Phosphinothricin acetyltransferase YwnH, from Pseudomonadota, poses a mixed chemical problem. The site combines strand, helix and loop, with greasy side chains close to charged ones, and a binder has to make up for the water it displaces from any polar group it covers.

The target sequence: MSAFSIRPATAADFPAIVAIYNSTVASRQSNADLQPVTVAERQAWFAAHSGNRPLFVVCDADGAVCAWSSFSDFYPRTAYHISAEISIYVAPERRGIGLGGQLLDFMLDEAPALGIRKVLAFIFAHNAPSLALFRARGFADWGLLPQVCDLQSFTADIVILGKSL

The starting design, an 81-residue minibinder: GDRAFLFPTKEGLEWKLNIIVEDYGRKIREAIEAGDGDAREKVERYLAEFERYSVDAVRKFFRYLREAEEALEERRRRRAQ

Every structure and verdict here is a computed prediction, not a measurement. Substitutions are in the binder, and each variant is compared with the parent sequence, meaning the best design so far.

## Variant 1: Y64R

Problem: Should Y64R go into the affinity-maturation round?

Solution: Yes; it is predicted to boost binding. The starting design has no reliable docking position. Arg64, in the binder's second helix, now rests on target Phe106 and forms salt bridges with target Asp109 and Glu110. Matching this acidic patch probably helps orient the binder. Y64R is kept.

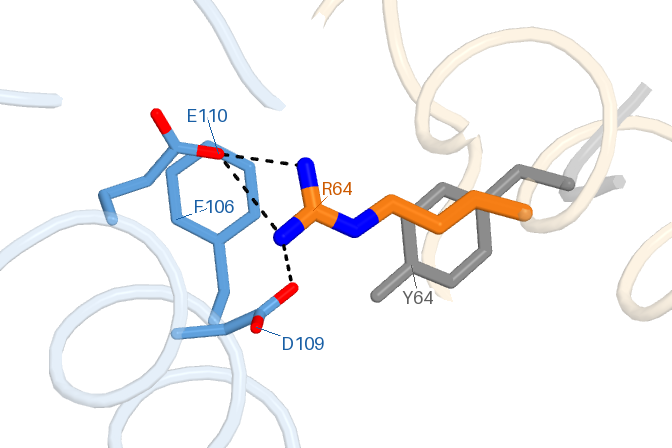
Y64R, with the old side chain gray, the new one orange, and target Phe106, Asp109 and Glu110 blue. The close-ups each come from a single predicted structure, whose polar contacts are dashed; the description keeps to bonds found in a majority of the models.

## Variant 2: K16M and I19F

Problem: Is K16M with I19F predicted to improve on the parent sequence?

Solution: Yes, greatly. In the first helix, Met16 trades lysine's salt bridge and hydrogen bond to target Glu110 for packing against target Glu110 and Leu114. Phe19 retains isoleucine's contact with target Gly51 and adds Asn52 and Leu114. Binder Lys60 now pairs with Glu110. Covering the greasy leucine plausibly helps, though neither substitution can be credited alone. Both are kept.

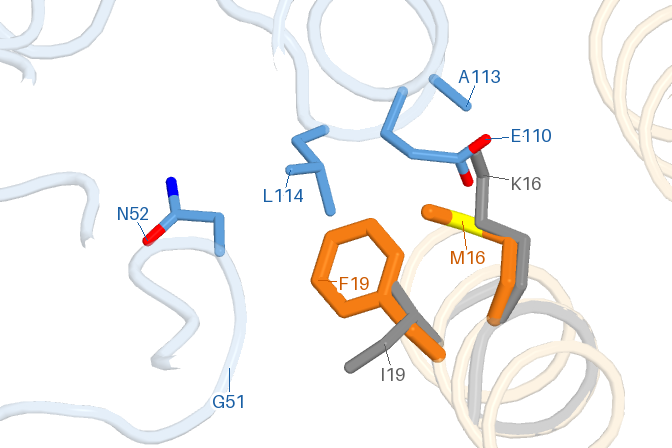
K16M and I19F beside target Gly51, Asn52, Glu110 and Leu114.

## Variant 3: T9Y

Problem: Does T9Y improve binding, or is it a liability?

Solution: It is a severe predicted liability. Loop residue Thr9 hydrogen-bonds to the backbone of target Ile6 and nestles against Ile6 and Arg7. With tyrosine, no dependable complex emerges, perhaps because the ring cannot fit there. Thr9 stays.

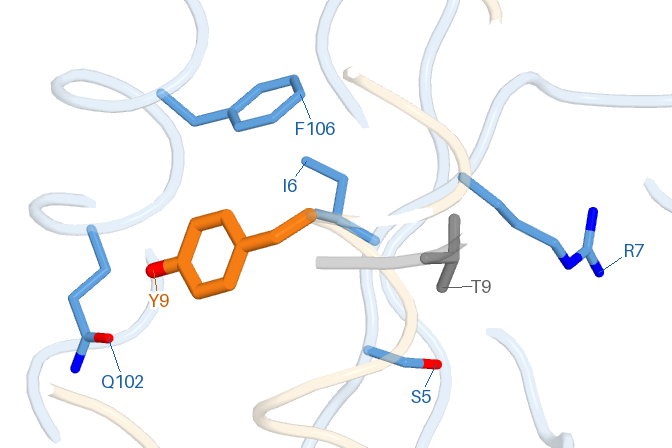
T9Y overlaid on the parent's pose, near target Ile6 and Arg7.

## Variant 4: F7Q and T9L

Problem: Is F7Q with T9L favourable or unfavourable for binding?

Solution: Strongly unfavourable, as modelled. Strand residue Phe7 touches target Ala3 and pairs its backbone with target Phe4 and Ile6. The variant cannot be placed with confidence. Leucine lacks Thr9's hydrogen-bonding hydroxyl, a possible cause, but glutamine may contribute. Neither is kept.

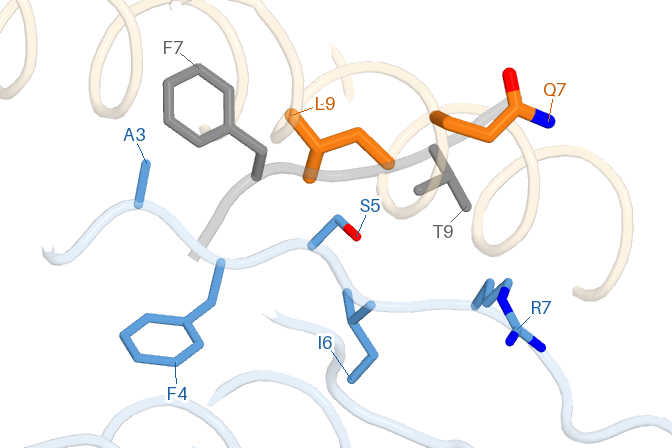
F7Q and T9L overlaid on the parent's pose, along target Ala3 to Arg7.

## Variant 5: F7V and Y53R

Problem: How do F7V and Y53R change binding?

Solution: They leave predicted binding about as is. Val7 preserves the backbone pairing and leans on target Phe4 instead of Ala3. In the second helix, Tyr53 lies against target Pro112 and Ala113, whereas Arg53 hydrogen-bonds to their backbones. Elsewhere, backbone bonding is gained to target Ser2 and lost to target Gln102, so the changes may cancel. The parent sequence stands.

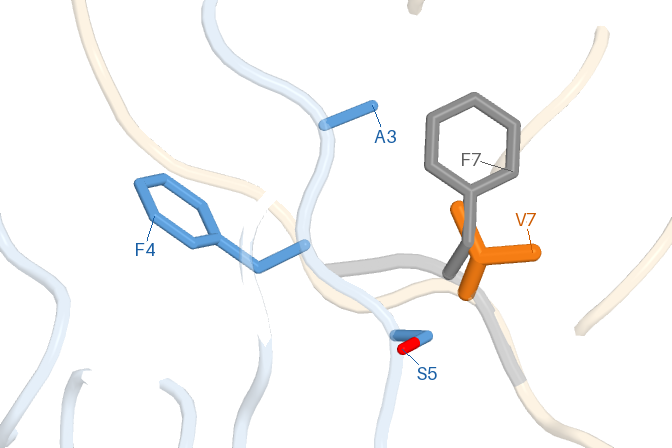
F7V beside target Ala3, Phe4 and Ser5.

## Variant 6: F5V

Problem: Should F5V go forward?

Solution: Yes; it is expected to strengthen binding. Val5 keeps the strand's backbone hydrogen bonds to target Ser2 and Phe4, while phenylalanine's packing against Ser2 disappears. The contacts do not explain the gain, though valine's preference for strands might. F5V is kept.

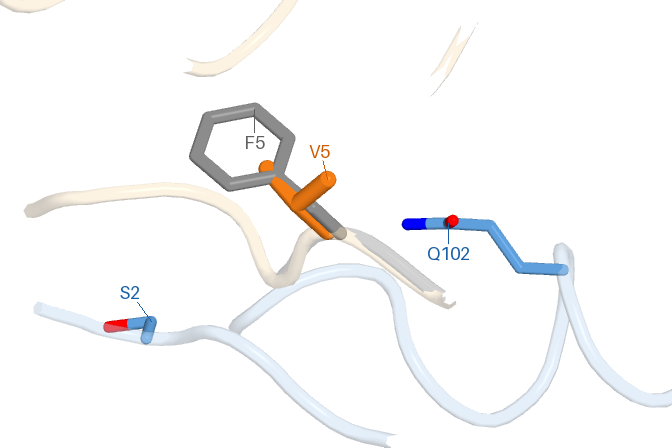
F5V near target Ser2 and Gln102.

## Variant 7: W15M

Problem: Is W15M a predicted improvement?

Solution: No, it is roughly equal. Trp15, in the first helix, covers target Pro8, Pro54, Phe56 and Leu114. Methionine reaches all but Leu114, apparently enough for this nonpolar patch. Trp15 stays.

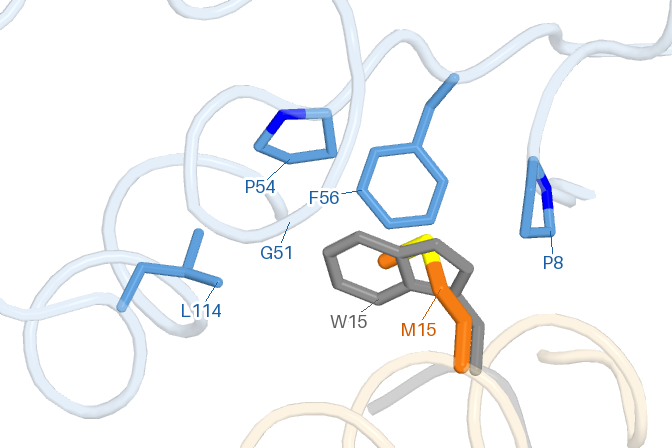
W15M among target Pro8, Pro54, Phe56 and Leu114.

## Variant 8: R64D and L72F

Problem: Do R64D and L72F improve binding, or are they a liability?

Solution: Together they are a predicted liability. Asp64 gives up arginine's salt bridges and puts negative charge beside target Asp109. Farther along the helix, Phe72 adds target Ala3 to leucine's contact with target Met1. Charge repulsion is the likelier culprit, though it is not tested alone. Both are dropped.

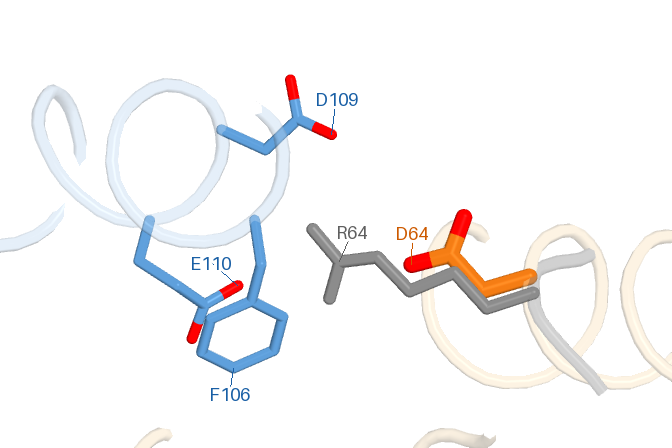
R64D facing target Phe106, Asp109 and Glu110.

## Variant 9: I20L and R75Q

Problem: Is I20L with R75Q favourable or unfavourable?

Solution: Favourable, in the prediction. Position 20, in the first helix, only grazes target Ala113 before and after. In the second helix, Gln75 hydrogen-bonds to target Ser2, which arginine merely brushes. Binder Met16 also gains contact with Ala113. Either substitution could be responsible, and both are kept.

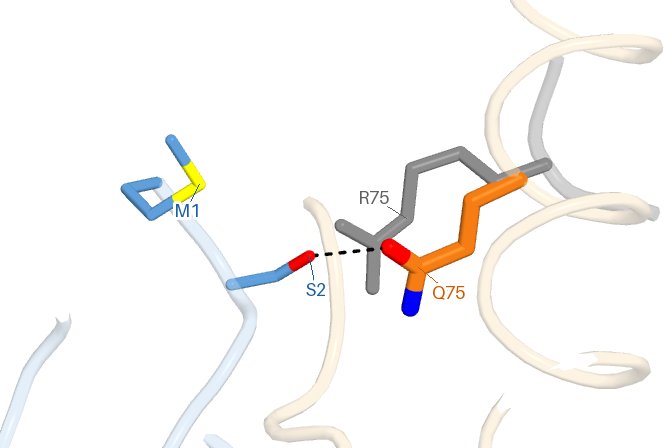
R75Q beside target Met1 and Ser2.

## Variant 10: G12W

Problem: How does G12W change binding?

Solution: It erodes modelled binding. Gly12, in the first helix, scarcely reaches target Pro8. Tryptophan presses against target Phe56, Phe106 and Glu110, while binder Met16 loses target Ala113. The bulky ring may disturb its neighbours' fit. Gly12 stays.

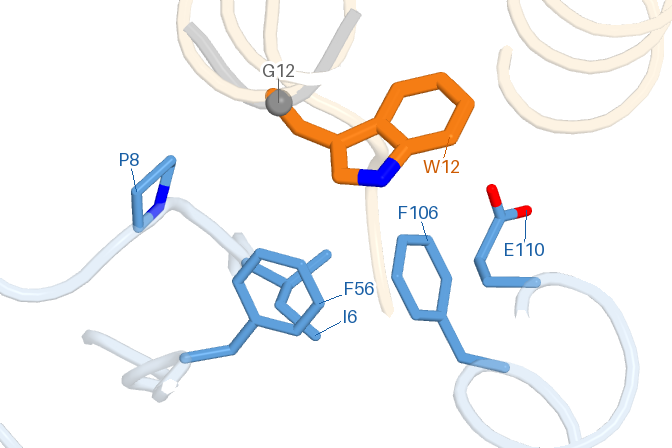
G12W among target Pro8, Phe56, Phe106 and Glu110.

## Variant 11: A4W

Problem: Should A4W join the next round?

Solution: No; it is predicted to undermine binding badly. Loop residue Ala4 tucks against target Phe4, Ile97 and Leu99, its backbone hydrogen-bonded to target Ile97 and Gln102. Tryptophan loses those bonds and Leu99, and binder Leu6 also lets go of Gln102. The space appears too tight for it. Ala4 stays.

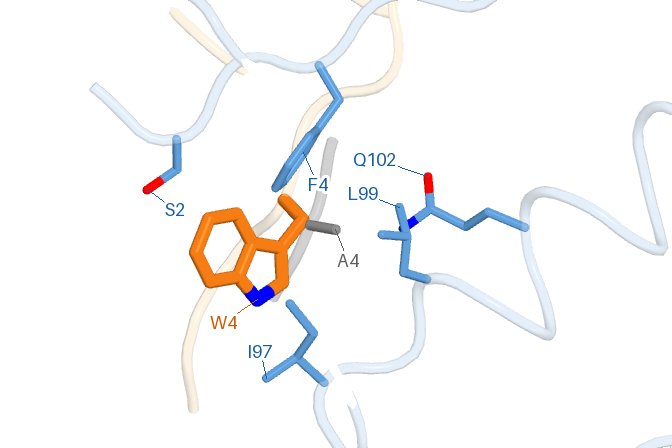
A4W beside target Phe4, Ile97, Leu99 and Gln102.

## Variant 12: Y53P

Problem: Is Y53P predicted to improve on the parent sequence?

Solution: No, it is a large step backward. Tyr53 rests on target Pro112 and Ala113, but the proline variant has no trustworthy placement. Proline lacks a backbone amide hydrogen and may distort the second helix. Tyr53 stays.

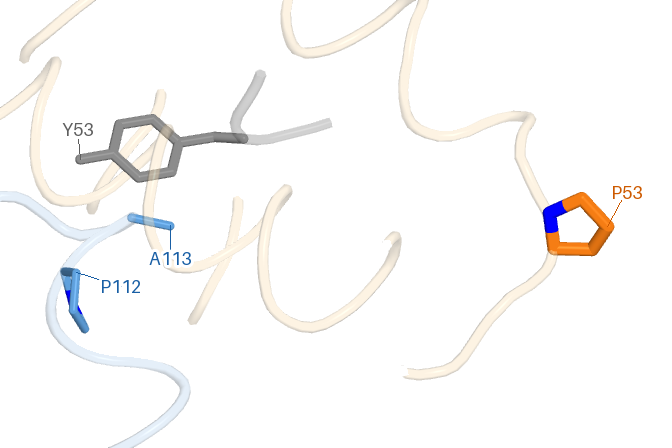
Y53P overlaid on the parent's pose, near target Pro112 and Ala113.

## Variant 13: R3T and M16W

Problem: Do R3T and M16W help binding or hurt it?

Solution: They hurt predicted binding considerably. Loop residue Arg3 lies along target Ile97, which threonine hardly reaches. Trp16 retains methionine's contacts with target Glu110 and Leu114 but loses Ala113. Weaker loop packing, crowding at the helix, or both could be responsible. Neither is kept.

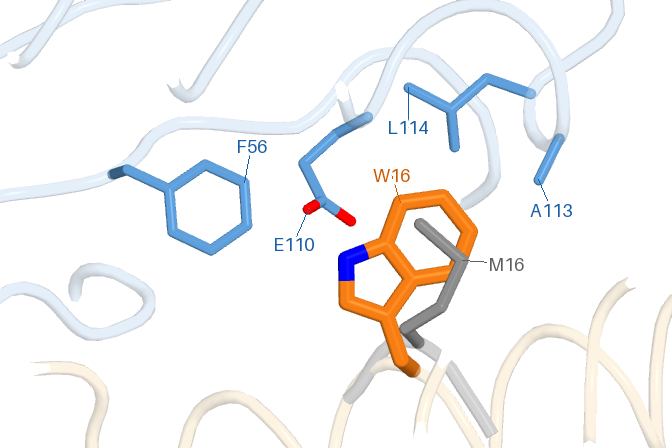
M16W near target Glu110, Ala113 and Leu114.

## Variant 14: F19Y

Problem: Is F19Y favourable or unfavourable?

Solution: Neither; it looks neutral in the model. Tyrosine preserves the ring's contacts with target Gly51, Asn52 and Leu114 and adds a hydrogen bond to Leu114's backbone. That bond may only repay the cost of stripping water from the hydroxyl. Phe19 stays.

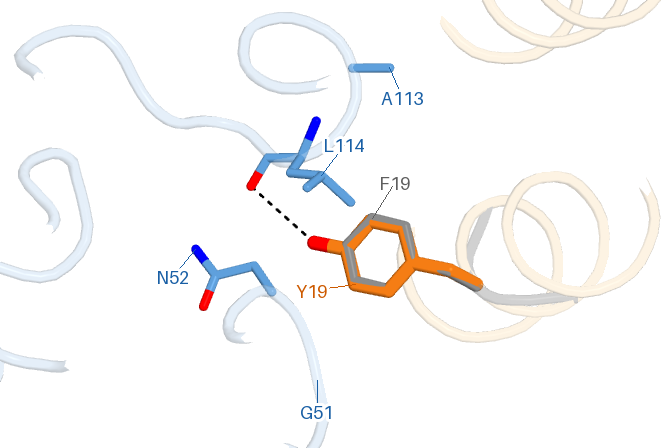
F19Y beside target Gly51, Asn52 and Leu114.

## Variant 15: G12H

Problem: What does G12H do to binding?

Solution: Predicted binding is about unchanged. Unlike glycine, histidine reaches target Phe56, Phe106 and Glu110, and it hydrogen-bonds to Glu110. Being smaller and more polar than tryptophan may let it fit, though without clear benefit. Gly12 stays.

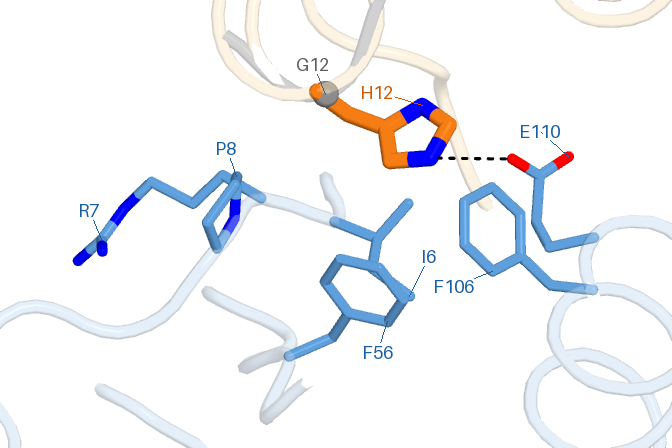
G12H among target Phe56, Phe106 and Glu110.

## Variant 16: D2W and R64V

Problem: Should D2W and R64V go forward?

Solution: No; they are expected to weaken binding. Loop position 2 only skims target Ser2 and Ile97 with either residue. Val64 makes no lasting target contact, so losing arginine's salt bridges and packing is the probable cause, though D2W may contribute. Both are dropped.

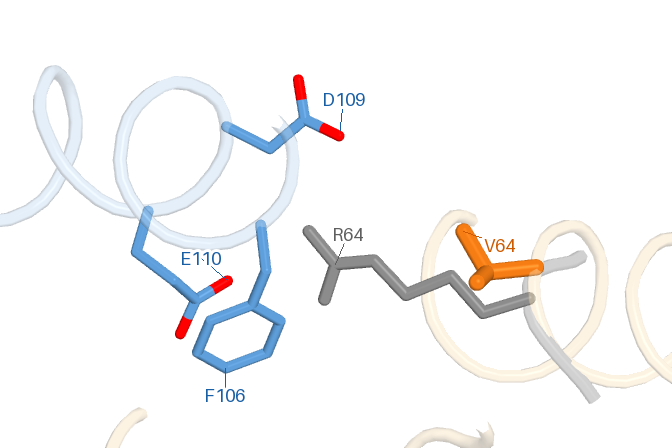
R64V opposite target Phe106, Asp109 and Glu110.

## What this target wants

The best design is variant 9, carrying F5V, K16M, I19F, I20L, Y64R and R75Q. It ranks far above the start and has a confidently predicted interface.

Its sequence: GDRAVLFPTKEGLEWMLNFLVEDYGRKIREAIEAGDGDAREKVERYLAEFERYSVDAVRKFFRRLREAEEALEEQRRRRAQ

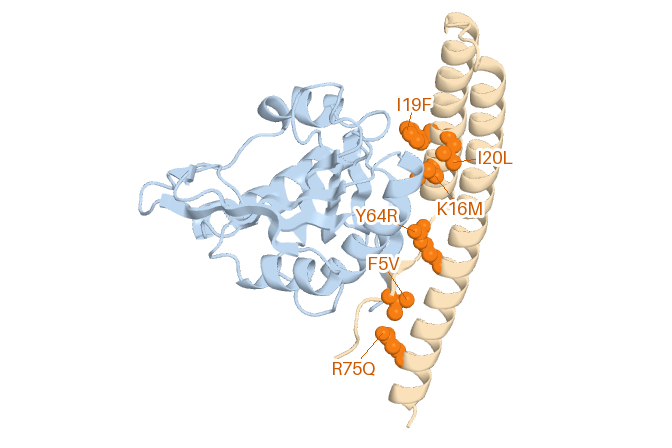
The final complex, with the target pale blue, the binder pale orange, and side chains that differ from the start as orange spheres.

The predictions favour a binder strand whose backbone, at positions 5 and 7, pairs with target Ser2, Phe4 and Ile6. Valine suits position 5, binder Leu6 supplies nonpolar packing, and small Ala4 and hydrogen-bonding Thr9 flank the strand.

On the first helix, they favour hydrophobic side chains around target Phe56 and Leu114: tryptophan or methionine at 15, methionine at 16, and phenylalanine or tyrosine at 19. On the second, binder Lys60, Arg63 and Arg64 offer positive charge to target Asp109 and Glu110, while binder Tyr53 adds packing and Gln75 a hydrogen bond.

The predictions argue against tryptophan at binder positions 4 and 12, tyrosine at 9 and proline at 53. On the less direct evidence of paired substitutions, they also discourage F7Q with T9L, R3T with M16W, and removing the positive charge at 64.